The target is Mini-ribonuclease 3 from Clostridia.

Target sequence: MQKEEPVFAHLSKEEVDLLSPLVWAYIGDVVYELWVRLNVVSSQQSQVGKLHQESVKHVRAQAQASLLTDLEVFLTEEEKEIVRRGRNARPGSIPKNASVMTYRYSTAFESLIGYLFLTEQYYRLNEILDLADKILFAKS

Starting nanobody, numbered sequentially along its chain: QVQLQESGGGLVQPGGSLRLSCAASGSTKIIINMGWYRQPPGKQREWVATIDMLGIPTYADSVKGRFAISRDNAKNTVYLQMNDLKPEDTAVYYCNALKFFLRSWGQGTQVTVSS

Folding the sequences together gives this model.
């Protein structure tokens, strides 16, 4: 018998459901970035010139928006609802170099990642990130 | 999902050696660390050794100098070389892997050190 143990104790699902989708996205931003950085460490590409401070944020948002479009067919109905709520959330400002739609889809993707993390759905989080990796690899 | 399969356990005399293997399969990308725990008869499971994604090992004090953990990234396999075995090393040995935020465990393999 193999066991999978969660690493963190978090809010109940009911408590997470009451959070703003922007809070889900706020957390999801960090969780996704951690995943990206672990990929870099794993490949030992410490000096990858593919990433620049400001342009990386723009390219990342565009990549996340494209990823979400490709991922939607694999999502559960609950996950699609999380995505819809994240897409419709209205922050106080939008980055100057991003289209409104790119920003909204990027936020929706991060809301999904954040929601899965906050509700301790780590198995599903790993499935989604594995799919994202395959999608990104296929487009390169 | 990471699936872990241990092998290499058995019966050995004190002072002997065994090499445990743990093969990881399934979705094995981004395994932050892999390691070994053991559960002696009638006792709580205890940490033995860990090897991180950079190949840096760490050991419990009770096994330092006698056990060596290593990994073969091409095979997604971790090994525990156990030398100078003592009766106190008798336990079920469990492999584990941390993938992102989820730790997975193998089924265990019995190691018995008896004169």

Every structure and binding effect here is a computer prediction, not a measurement.

Problem: What does F100G, in the nanobody's CDR3, do to binding?

Solution: It is predicted to diminish binding greatly. Phe100 packs against the target's Val31, Leu34, Trp35, Leu38, Leu125 and Leu129. Glycine offers this hydrophobic patch no side chain, which probably explains why the variant finds no reliable placement.

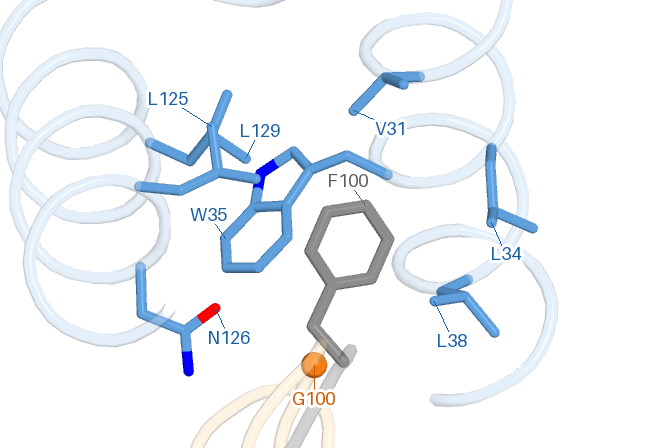
F100G near target Val31, Leu34, Trp35 and Leu38, with the old side chain gray, the new orange and target residues blue. Each close-up shows one of several predicted models, with close polar atoms joined by dashes; the description keeps to bonds found in a majority of the models.

Problem: How does M53T+F101Y, spanning CDR2 and CDR3, fare?

Solution: Predicted binding diminishes sharply, and the docking becomes uncertain. In the parent, Met53 touches target Leu38 and Ser42, while Phe101 lies against target Leu34, Phe117 and Tyr122. Threonine shortens one side chain and tyrosine may bury a hydroxyl on the other. Either could be responsible.

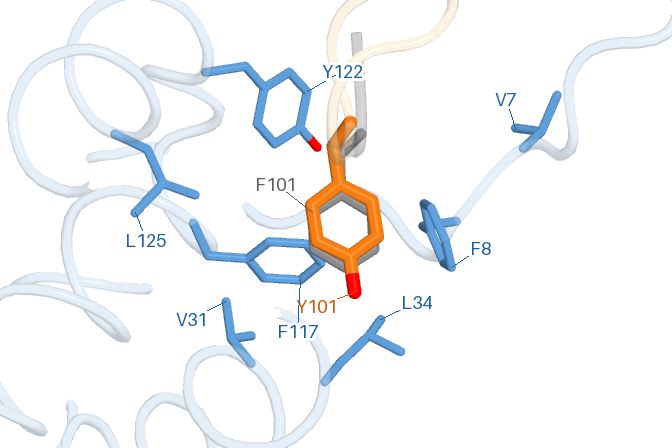
F101Y beside target Leu34, Phe117 and Tyr122.

Problem: What follows from S104I in CDR3?

Solution: Predicted binding is essentially unchanged, and the parent stays. Neither serine nor isoleucine contacts the target consistently. Elsewhere, Ser27 adds packing with target Asp130 and Phe100 a backbone hydrogen bond to target Asn126, without evident benefit.

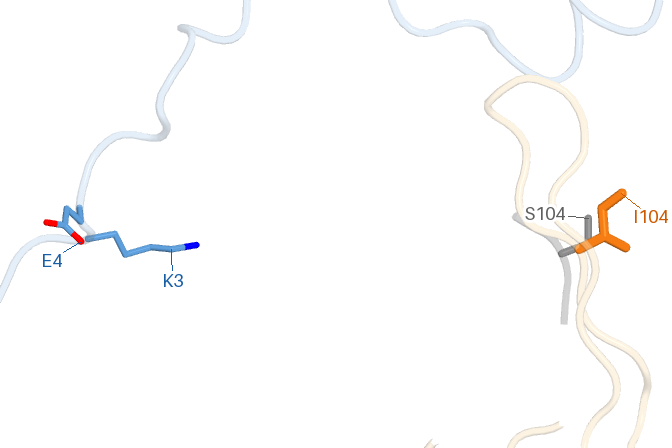
S104I with target Lys3 and Glu4.

Problem: What happens with F100L?

Solution: The edit is predicted to diminish binding, though less than glycine does. No dependable binding mode emerges. Leucine is hydrophobic, but probably too small to replace the ring's reach from target Val31 and Trp35 to Leu129.

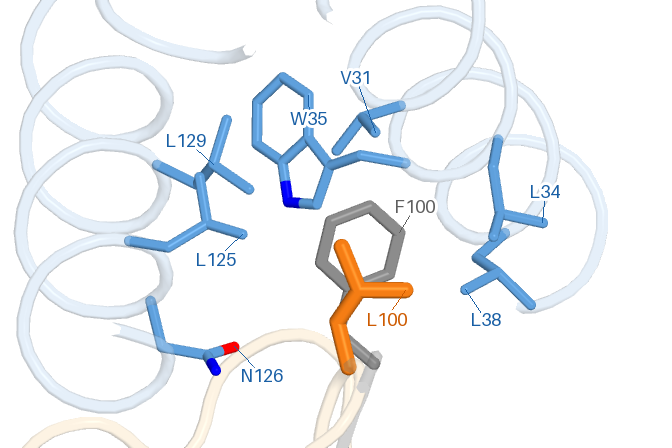
F100L among target Val31, Trp35, Leu38 and Leu129.

Problem: Where does M53T+R103N lead?

Solution: It is predicted to diminish binding, leaving the complex poorly defined. Arg103 in CDR3 has no stable target partner, so suspicion falls on losing Met53's packing against target Leu38 and Ser42. Still, M53T is never tested alone.

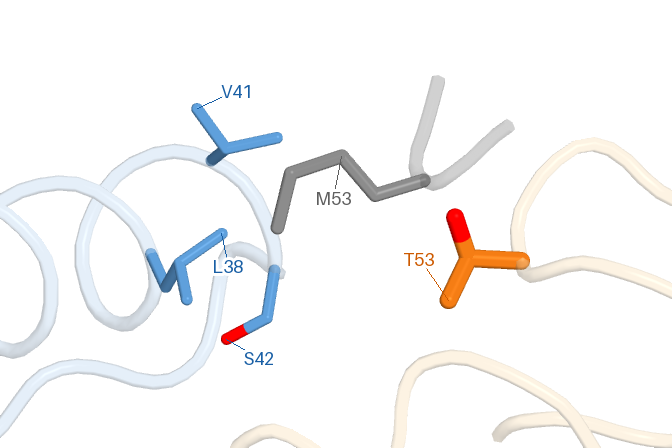
M53T near target Leu38, Val41 and Ser42.

Problem: What about F100T+L102N+R103Y, all in CDR3?

Solution: Together they are predicted to diminish binding severely, with no trustworthy orientation. Leu102 rests on target Tyr122 and Tyr123 in the parent, and Arg103 has no lasting contact. Putting small, polar threonine in place of Phe100 could suffice to explain the loss, but the edits cannot be separated.

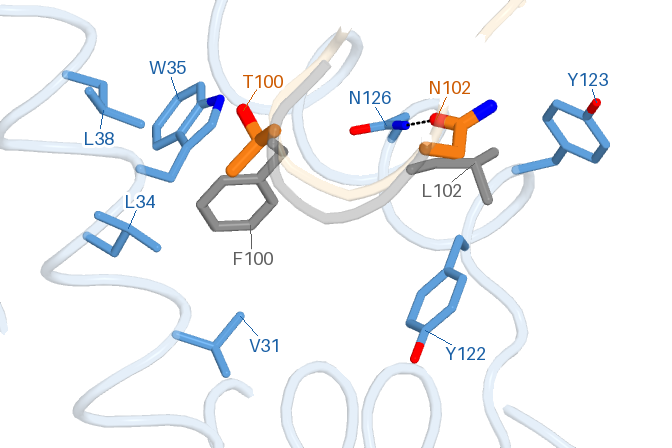
F100T+L102N with target Leu34, Trp35, Tyr122 and Tyr123.

Problem: How does S27E+T50D+L102N, one edit in each CDR, compare?

Solution: This variant is predicted to boost binding and becomes the parent. Ser27's hydrogen bond to target Asp130 gives way to a Glu27 salt bridge with target Lys134, although Glu27 also sits against the like-charged Asp130. Position 50, previously without a regular partner, now pairs with target Lys3. Asn102 keeps leucine's packing on both target tyrosines and hydrogen-bonds to the Tyr123 backbone.

The nanobody also shifts: its Ile30 reaches target Trp35, while its Lys29 loses target Asn39 and Asp133. The new charge pairs plausibly help, but no single edit can take the credit.

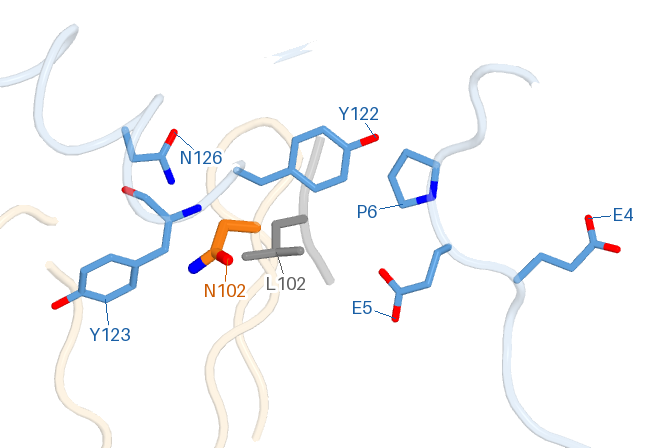
L102N beside target Tyr122, Tyr123 and Asn126.

Problem: What does I32V in CDR1 do?

Solution: A boost in binding is predicted, and the edit is carried forward. Valine packs on target Leu38 just as isoleucine does, and the nanobody's Lys29 recovers its salt bridge with target Asp133. The smaller side chain may let the loop settle more favorably.

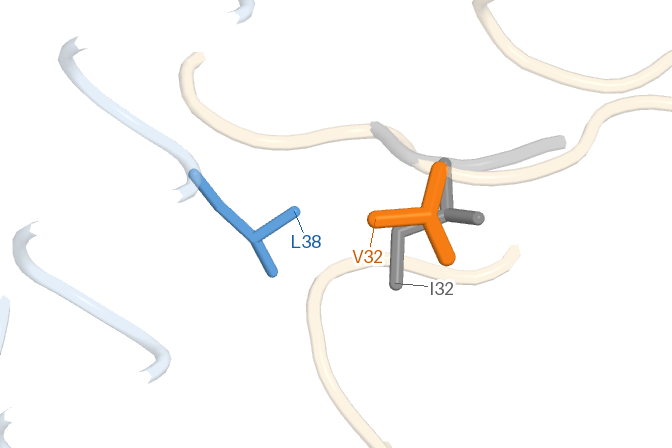
I32V next to target Leu38.

Problem: What is the effect of E27V+K99H+F101Y, in CDR1 and CDR3?

Solution: Binding is predicted to diminish steeply, and no convincing complex forms. Valine cannot keep Glu27's bridge to target Lys134. Lys99 contacts target Asn126 and pairs with Asp130, a pairing that shorter, mostly neutral histidine is unlikely to sustain. Tyrosine adds a hydroxyl where Phe101 meets target Phe8, Leu34, Phe117 and Tyr122. Any of these could contribute.

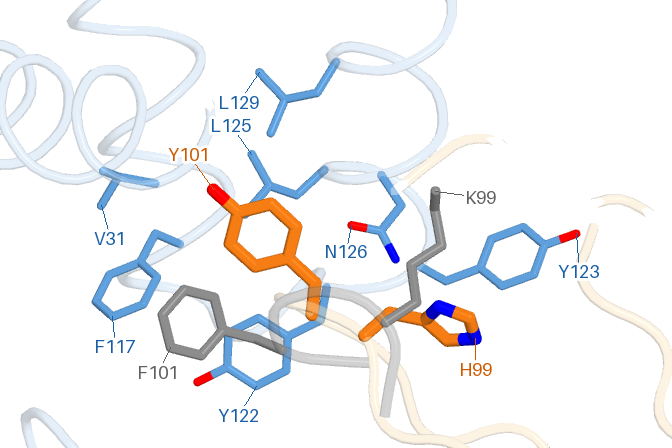
F101Y+K99H, overlaid on the parent's pose, with target Phe117, Tyr122 and Asn126.

Problem: How does the target receive I30Y+M53F, in CDR1 and CDR2?

Solution: The pair is predicted to diminish binding greatly, leaving its placement in doubt. The parent's Ile30 fits against target Trp35, Leu38 and Asn39, and its Met53 touches target Ser42. Rigid rings may crowd these helical residues, at either site or both.

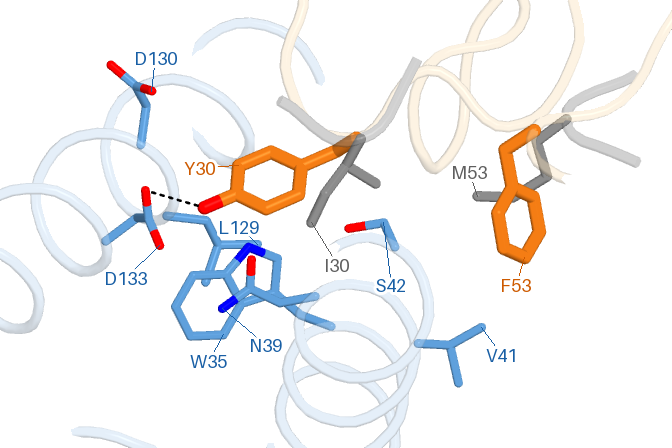
I30Y+M53F near target Trp35, Asn39, Val41 and Ser42.

Problem: And I30G on its own?

Solution: Here predicted binding diminishes drastically, with no clear docking. Glycine removes the side chain that meets target Trp35, Leu38 and Asn39, and may loosen CDR1. Position 30 appears to need some hydrophobic bulk.

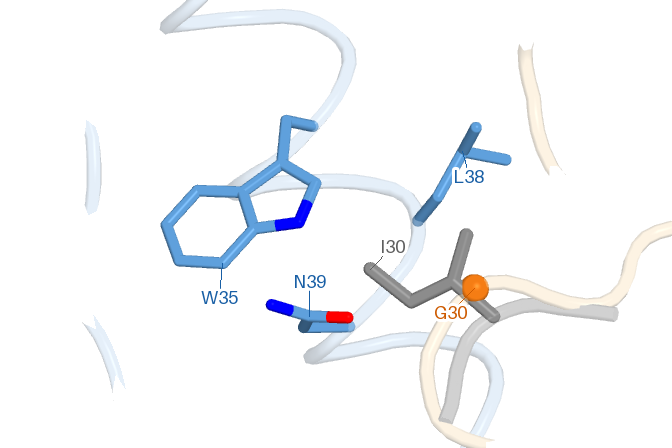
I30G with target Trp35, Leu38 and Asn39.

Problem: What comes of T58V+F100Y, in CDR2 and CDR3?

Solution: The edits are predicted to diminish binding heavily, and the binding mode is unresolved. Thr58 only grazes target Lys3, whereas Phe100 sits among the target's nonpolar side chains. An added hydroxyl there is the likelier problem, although this variant does not isolate it.

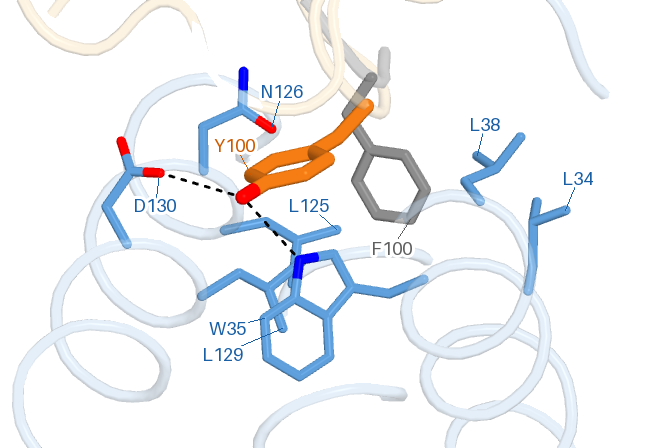
F100Y among target Leu34, Trp35, Leu125 and Leu129.

Problem: How does E27S+I30G+F100L perform?

Solution: Predicted binding is much diminished, without a credible placement. Serine gives up the charge facing target Lys134, while the other edits reduce the side chains packed on target Trp35 and Leu38. The result agrees with the predicted losses for I30G and F100L individually.

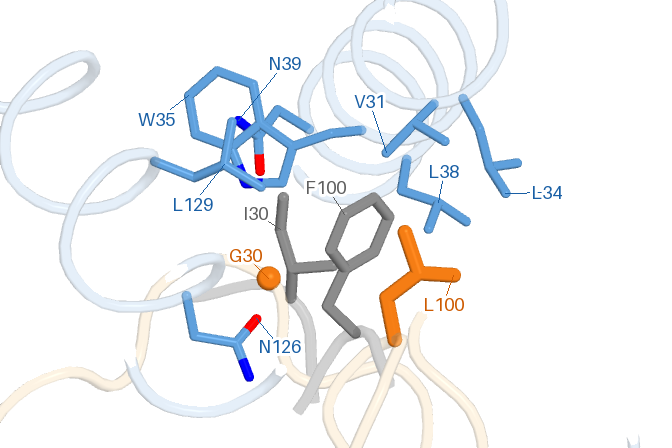
F100L+I30G near target Leu34, Trp35, Leu38 and Asn39.

Problem: What does N102S in CDR3 change?

Solution: It is predicted to diminish binding greatly. Asn102 packs on target Tyr122 and Tyr123, but serine reaches only Tyr122. Nearby, the nanobody's Arg103 trades its salt bridge with target Glu5 for contacts with Glu4, and its Phe101 picks up target Pro6. Since leucine and asparagine both span the tyrosines, sufficient length seems to matter here.

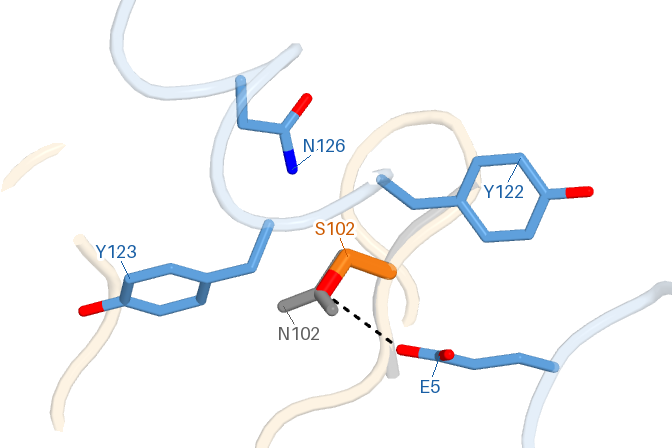
N102S with target Glu5, Tyr122 and Tyr123.

Problem: What results from I30V+T58D, in CDR1 and CDR2?

Solution: The combination is predicted to boost binding and is kept. Val30 preserves the packing on target Trp35, Leu38 and Asn39, while Asp58 turns a glancing contact with target Lys3 into a salt bridge. The nanobody's framework Trp47 gains a backbone hydrogen bond to target Met1, and its Met53 touches target Leu38 again. The new charge pair is a plausible cause, but neither edit is tested alone.

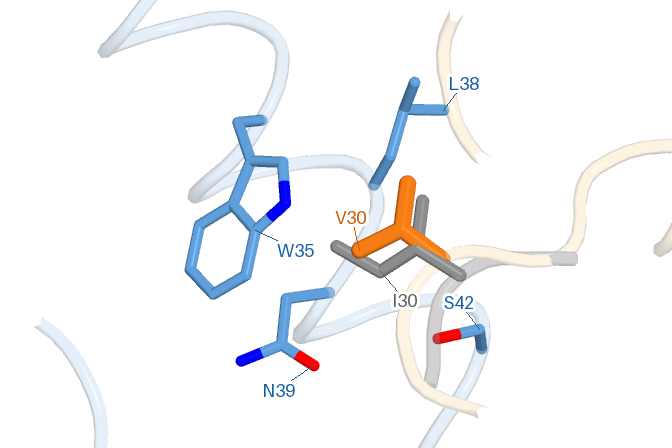
I30V beside target Trp35, Leu38 and Asn39.

The best design overall carries S27E+I30V+I32V+T50D+T58D+L102N. It has a confidently modelled interface and is predicted to bind far better than the starting nanobody.

Final sequence: QVQLQESGGGLVQPGGSLRLSCAASGETKVIVNMGWYRQPPGKQREWVADIDMLGIPDYADSVKGRFAISRDNAKNTVYLQMNDLKPEDTAVYYCNALKFFNRSWGQGTQVTVSS

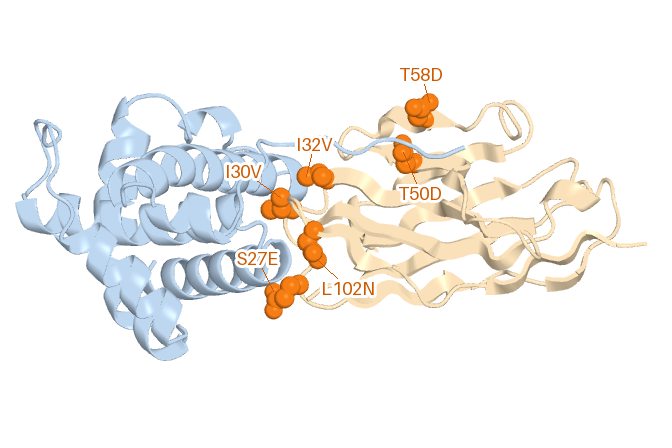
The final complex, with the target pale blue, the nanobody pale orange and side chains that differ from the start as orange spheres.

The predictions favor a hydrophobic center built on the nanobody's Phe100, which covers the target patch around Leu34, Trp35 and Leu38, with Phe101 beside it against target Phe117 and Tyr122. They also favor compact aliphatic side chains at binder positions 30 and 32, methionine retained at 53, and a residue at 102 long enough to span target Tyr122 and Tyr123.

Around that center, the favored design matches charges. Its Asp50 and Asp58 meet target Lys3, and its Glu27 meets target Lys134. Its Lys29, Lys99 and Arg103 pair with target Asp133, Asp130 and Glu5, respectively.

The predictions argue most clearly against shrinking Phe100, or placing glycine at 30 or serine at 102. Tyrosine at 100 or 101, rings at 30 or 53, and threonine at 53 also look unfavorable, though those edits appear only in combinations.